Designing a minibinder against a folate pathway pyrophosphokinase

A phenylalanine on a loop, flanked by two nearby histidines, is the most distinctive residue of this site on 2-amino-4-hydroxy-6-hydroxymethyldihydropteridine pyrophosphokinase from Chitinophagaceae. The binder is a helical protein of 80 residues. All structures and binding effects here are computed predictions, and none comes from a laboratory measurement.

Target sequence: MNTAYLLTGGNMGSREAQLARAKTLIHEQAGKVIQASSLYETSAWGNIPQPAFLNQVLCVETTLDATALLYKVLDIEQQMGRERSIKYGPRIIDIDVLLYEDLILETADLTVPHPFLHVRRFTLVPLAEIAPHFIHPVLNKSIHQLLLECPDALDVKKFSPENE

Starting binder: MDESMRRVMREYRELMRRSATDPSLRAEARRLRYIYLPAVFAYLERNGLMERFYDYVGSPFDPPSAFERLHAFMEELERQ

That phenylalanine is target Phe116. The binder's second helix lays Tyr34, Leu37, Pro38 and Phe41 along the loop that carries it, the third helix reaches target Trp45, and the fourth meets target Pro115 and Phe116. Each design below is made from the best design so far. Substituted residues always belong to the binder, and the partners they contact belong to the target.

The Pro38→His, Ala66→Gln variant probably binds much more strongly than the start. In the second helix, His38 keeps proline's contacts with target His118 and Pro151, gives up Val119, and adds a hydrogen bond to the Glu149 backbone, which proline cannot donate. Position 66, in the fourth helix, rests on Phe116 before and after. The new bond is a plausible cause, though the substitutions are not tested apart. Both are carried forward.

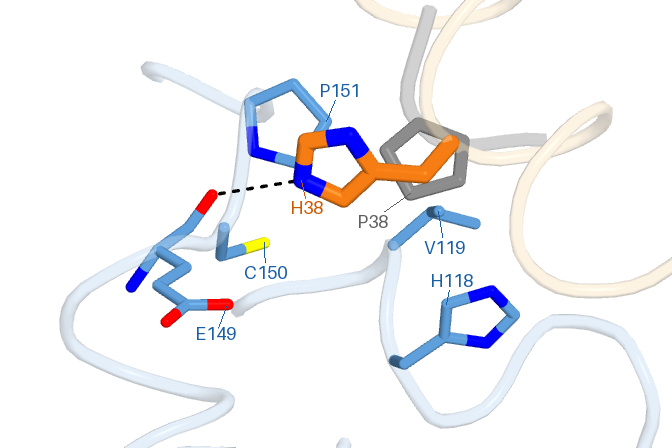
Pro38→His beside target His118, Glu149 and Pro151, with the old side chain gray, the new one orange and target residues blue. Each close-up shows one of several predicted models, with close polar atoms joined by dashes; some don't hold up in repeat predictions, and the text doesn't count them.

Modelling of Phe53→Leu with Gln66→Arg places it about level with the best design so far. Binder position 53, in the third helix, has no lasting contact either way. Arg66 leaves target Phe116, suggesting that this contact is dispensable. Neither substitution is kept.

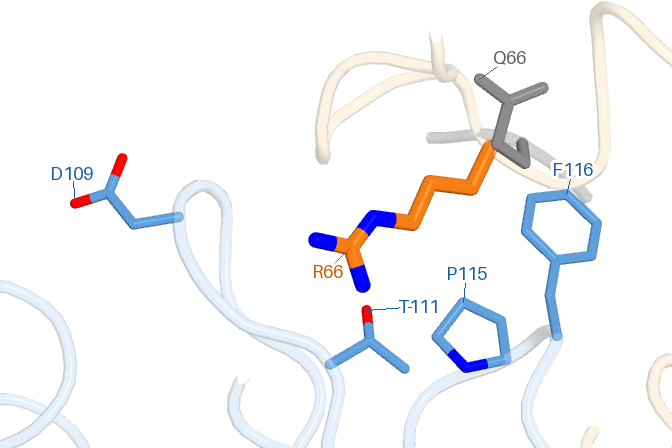
Gln66→Arg with target Pro115 and Phe116.

Through Tyr54→Phe and Phe61→Trp the binder is modified, and its predicted affinity holds steady. Position 54, in the third helix, stays on target Trp45 and trades Tyr88 for Arg120. In the following loop, the larger Trp61 leaves Trp45 and Arg91 for a surface including Asp96, His114, Phe116 and Phe122. The broader contact brings no evident gain, and the pair is dropped.

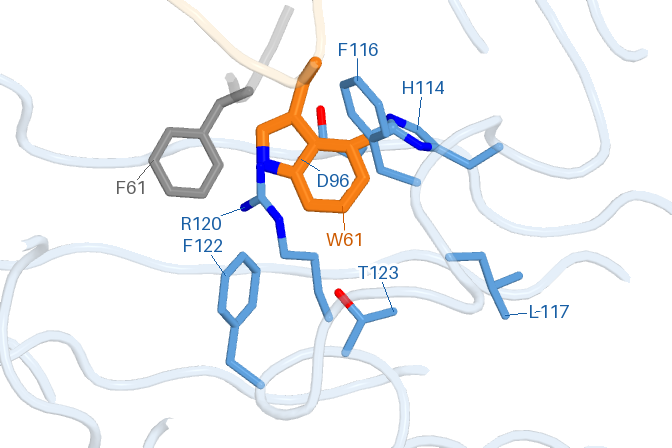
Phe61→Trp with target Asp96, His114, Phe116 and Phe122.

The Phe41→Leu, Pro60→Glu variant probably binds about as strongly as the best design so far. The smaller Leu41 holds target Val119 and Pro151 but loses Phe116. In the loop, Glu60 gives up proline's contacts with Trp45 and Tyr88 and its backbone hydrogen bond to Arg120. The contacts do not explain why these losses cost so little. Neither change is kept.

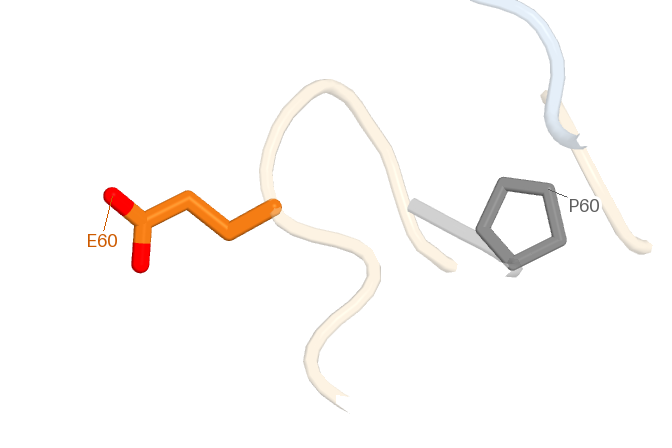
Pro60→Glu, with the old binder laid onto the new pose and no target residue near enough to draw.

Prediction places Glu51→Asn with Tyr54→Ser roughly level with the best design so far. In the third helix, position 51 loses its hydrogen bond to target Asn47, while Ser54 only grazes Tyr88, where tyrosine lay against both it and Trp45. This edge of the interface seems tolerant. The pair is set aside.

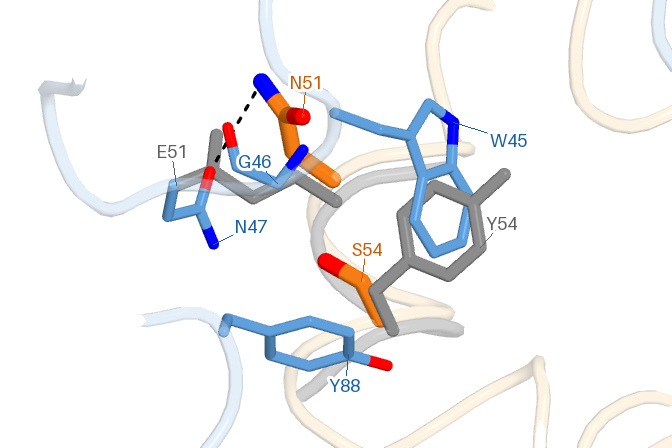
Tyr54→Ser and Glu51→Asn with target Trp45, Asn47 and Tyr88.

With Glu51→Ser and Phe53→Gln, computed affinity stays about the same. The short serine also loses the bond to target Asn47, and binder position 53 still has no stable partner, so that bond again looks expendable. Neither is adopted.

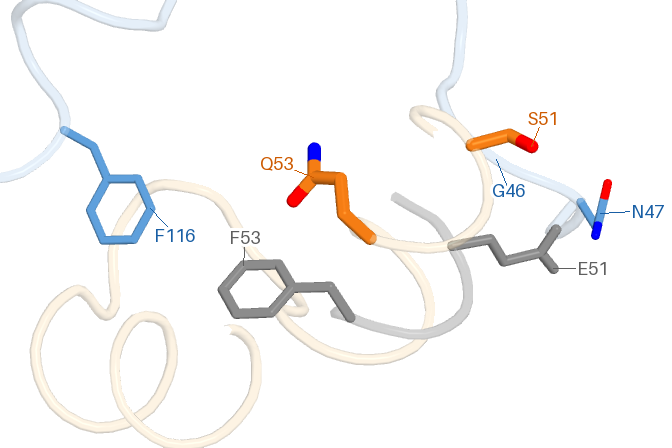
Glu51→Ser and Phe53→Gln with target Gly46, Asn47 and Phe116.

The Phe53→Val, Asp62→Leu variant is expected to bind about as well as the best design so far. Val53 remains unengaged. Loop residue Leu62 reaches target Phe116, which aspartate did not, but binder Gln66 loses that ring, so the changes may cancel. The design is not kept.

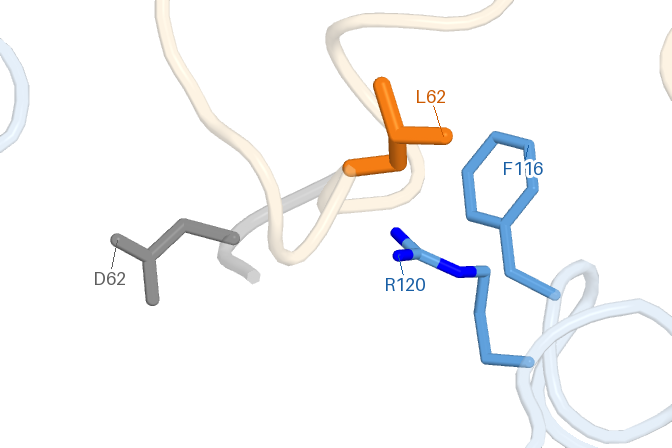
Asp62→Leu with target Phe116 and Arg120, the old binder laid onto the new pose.

Modelling of Ile35→Trp with Gly58→Ile places it below the best design so far. In the second helix, Trp35 lies against target Leu139 and Lys141, where isoleucine only brushed Leu139. Ile58 loses glycine's faint contact with Lys87 and Tyr88. A branched residue may strain a loop that suits glycine, but either substitution could be responsible, and both are discarded.

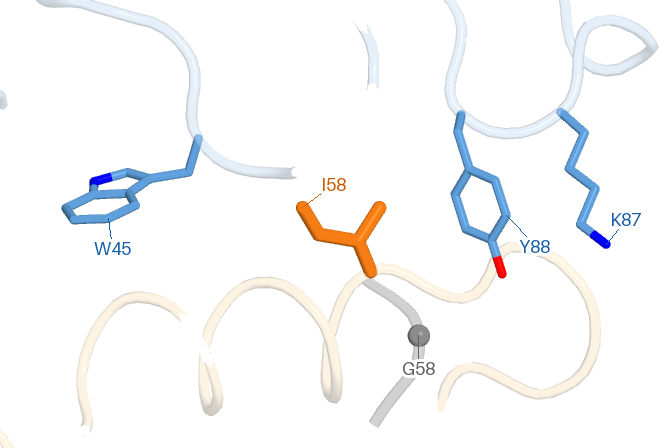
Gly58→Ile with target Trp45, Lys87 and Tyr88.

Pro63→Leu and Gln66→Glu modify the fourth helix, and predicted affinity holds steady. Position 63 exchanges contact with target His114 for a glancing touch on Phe116, and Glu66 lets go of Phe116. Neither original contact appears essential, and the best design so far stands.

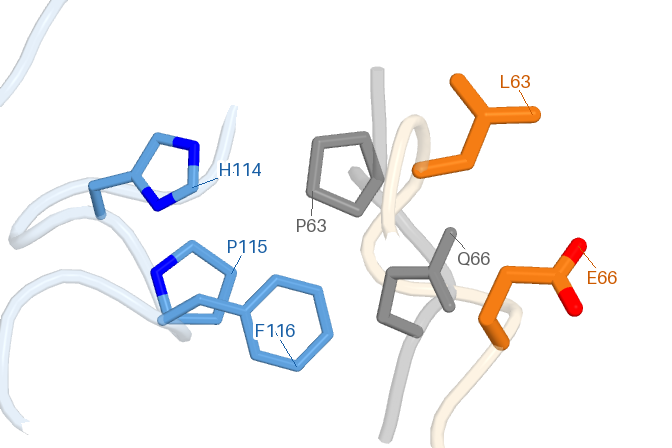
Pro63→Leu and Gln66→Glu with target His114, Pro115 and Phe116.

The variant with His38→Pro, Gly58→Pro, Ser59→Tyr and Met74→Leu probably binds far less strongly. Restoring Pro38 recovers target Val119 but removes the hydrogen bond to Glu149. Loop positions 58 and 59 touch the target lightly at most, and position 74, in the fourth helix, has no lasting contact. The lost bond is a likely cause, although a rigid proline replacing Gly58 could also hurt. All four are rejected.

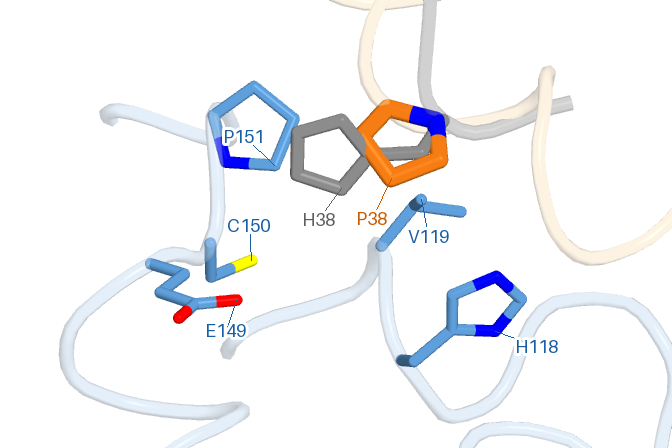
His38→Pro with target His118, Val119, Glu149 and Pro151.

Prediction puts Tyr34→Trp with Phe41→Trp below the best design so far. Trp34 spreads onto target Thr111 and His114 but loses tyrosine's hydrogen bond to the Pro113 backbone, while Trp41 keeps the same partners as phenylalanine. Binder Arg30 also loses its salt bridge to target Glu106. The bulkier rings may be displacing useful polar contacts, and neither is kept.

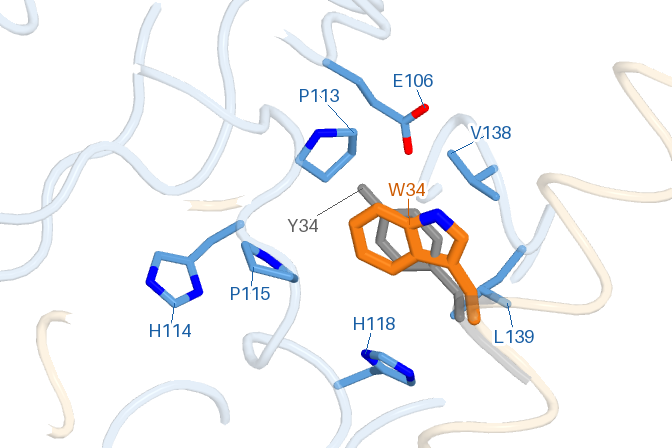
Tyr34→Trp with target Glu106, Pro113, His114 and His118.

Through His38→Phe and Tyr54→Glu the binder is changed, and its computed affinity falls. Phe38 touches target Glu149 and Pro151, but its ring cannot donate the hydrogen bond and it leaves His118. Glu54 keeps Trp45 and loses Tyr88. Since position 54 tolerated serine, position 38 is the likelier cause, though the added charge may matter. Both are dropped.

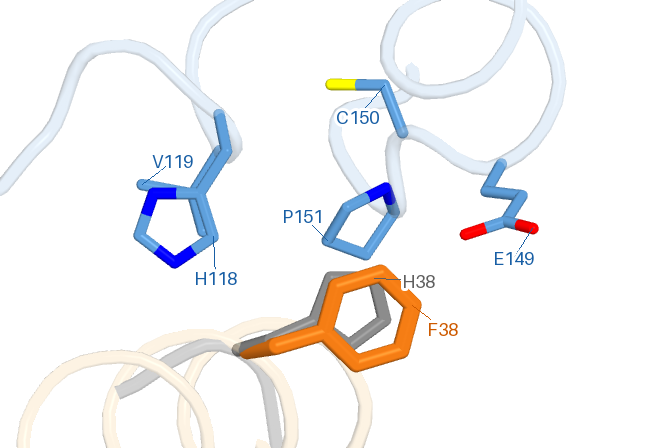
His38→Phe with target His118, Glu149 and Pro151.

The His38→Tyr, Pro60→Gln variant probably binds much less strongly. Tyr38 still bonds to the target Glu149 backbone, yet loses His118, and binder Arg30 loses its salt bridge to target Glu106. Gln60 sheds proline's contacts, as Glu60 did without evident cost. The bond alone therefore seems insufficient: histidine may be the size that can make it while staying against His118. The pair is rejected.

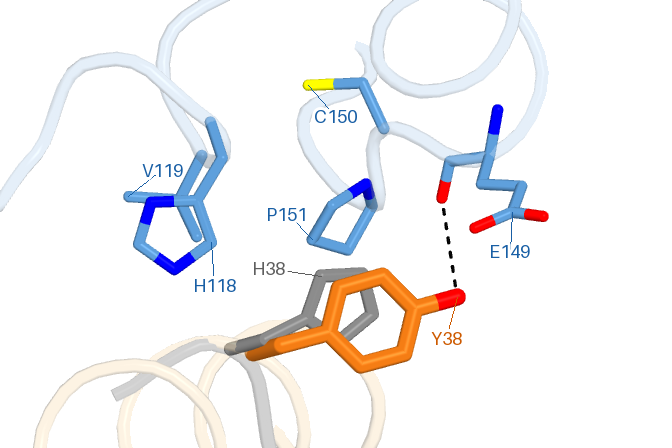
His38→Tyr with target His118, Glu149 and Pro151.

Modelling of Leu37→Ile, Phe41→Tyr, Glu45→Gln and Glu51→Asn together places the result above the best design so far. Ile37 and Tyr41 keep their predecessors' partners around target Phe116 and Val119. Gln45, in the second helix, removes a negative charge beside target Asp152. Asn51 bonds to the Gly46 backbone instead of Asn47, and binder Asp55 picks up the target Asn47 backbone. Relief of repulsion is a reasonable explanation, but no substitution is isolated. All four are carried forward.

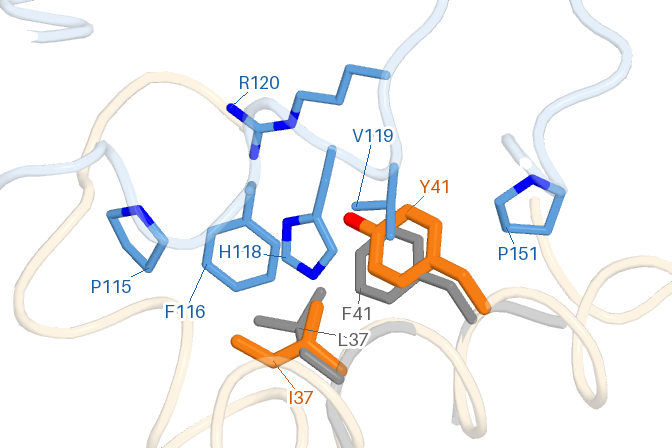
Leu37→Ile and Phe41→Tyr with target Pro115, Phe116, Val119 and Pro151.

With Pro60→Val and Phe61→Arg, predicted affinity holds steady. Phe61 lay against target Trp45, Phe53, Asp94 and Phe122, whereas Arg61 forms salt bridges with Asp94 and Asp96. Val60 loses Trp45 and the backbone bond to Arg120. Charge pairing may simply offset the lost packing, and the pair is not kept.

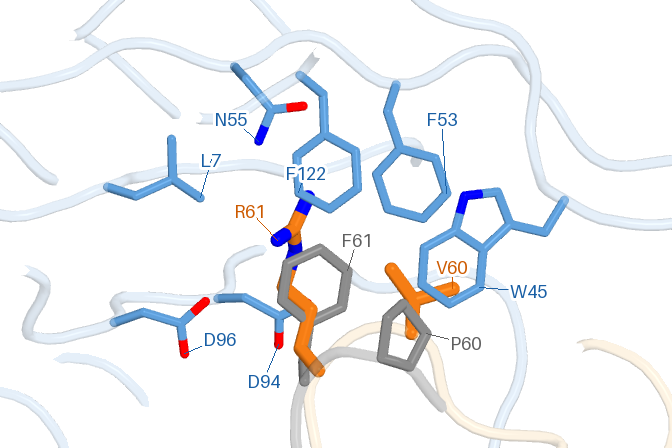
Phe61→Arg and Pro60→Val with target Trp45, Asp94, Asp96 and Phe122.

The Gln45→Val, Ser59→Gln variant probably binds about as strongly as the best design so far. Val45, uncharged like glutamine, only skims target Pro151 and Asp152. Where serine grazed Arg91, Gln59 bonds to the Trp45 backbone, but binder Pro60 loses Trp45 and Arg120, perhaps an even trade. Neither is adopted.

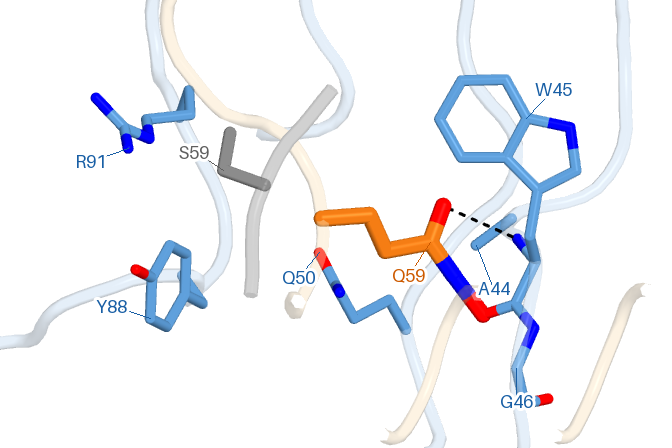
Ser59→Gln with target Trp45, Tyr88 and Arg91.

Prediction places Phe61→Arg with Pro64→Leu above the best design so far. Arg61 leaves phenylalanine's largely aromatic surroundings, forms salt bridges with target Glu77 and Asp96, and bonds to the Ile95 backbone. Position 64, in the fourth helix, has no lasting contact either way, though binder Pro63 gains target Pro115. Arginine brought no gain alongside Val60, so its value may depend on how Pro60 and Leu64 shape the loop. Both substitutions are kept.

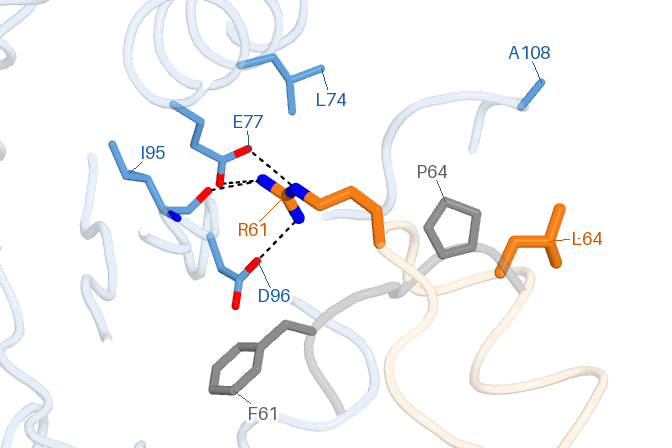
Phe61→Arg and Pro64→Leu with target Glu77, Ile95 and Asp96, the old binder laid onto the new pose.

This is the best design overall, predicted to bind far more strongly than the start, with a confidently modelled interface. It carries Leu37→Ile, Pro38→His, Phe41→Tyr, Glu45→Gln, Glu51→Asn, Phe61→Arg, Pro64→Leu and Ala66→Gln.

Final binder: MDESMRRVMREYRELMRRSATDPSLRAEARRLRYIYIHAVYAYLQRNGLMNRFYDYVGSPRDPLSQFERLHAFMEELERQ

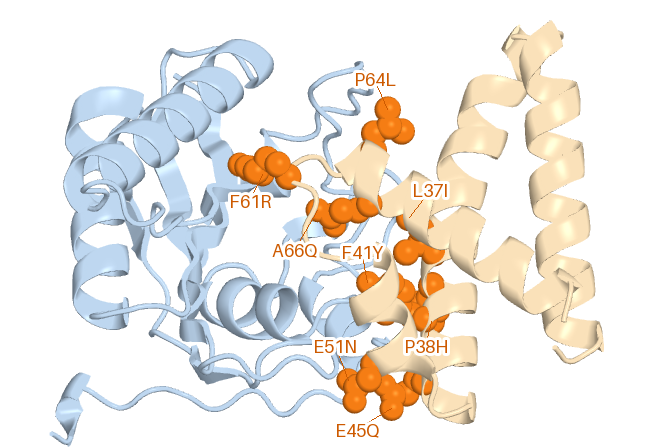
The final complex, with the target pale blue, the binder pale orange and side chains that differ from the start as orange spheres.

The predictions favor a binder whose second helix carries the interface. That means tyrosine at 34, bonded to the target Pro113 backbone, an aliphatic residue at 37 and a ring or leucine at 41 over target Val119, and histidine at 38, reaching both target His118 and the Glu149 backbone. Binder Arg30 and Arg33 pair with target Glu106, and binder Phe67 and Leu70 cover target Phe116, although none of these four is varied. The favored designs also have a neutral residue at 45 beside target Asp152 and, given a suitable loop, arginine at 61 facing target Glu77 and Asp96. Binder positions 51, 53 and 66 appear forgiving. The changes to avoid, each seen only in combination, are replacing His38, putting tryptophan at 34, 35 or 41, and giving up Gly58.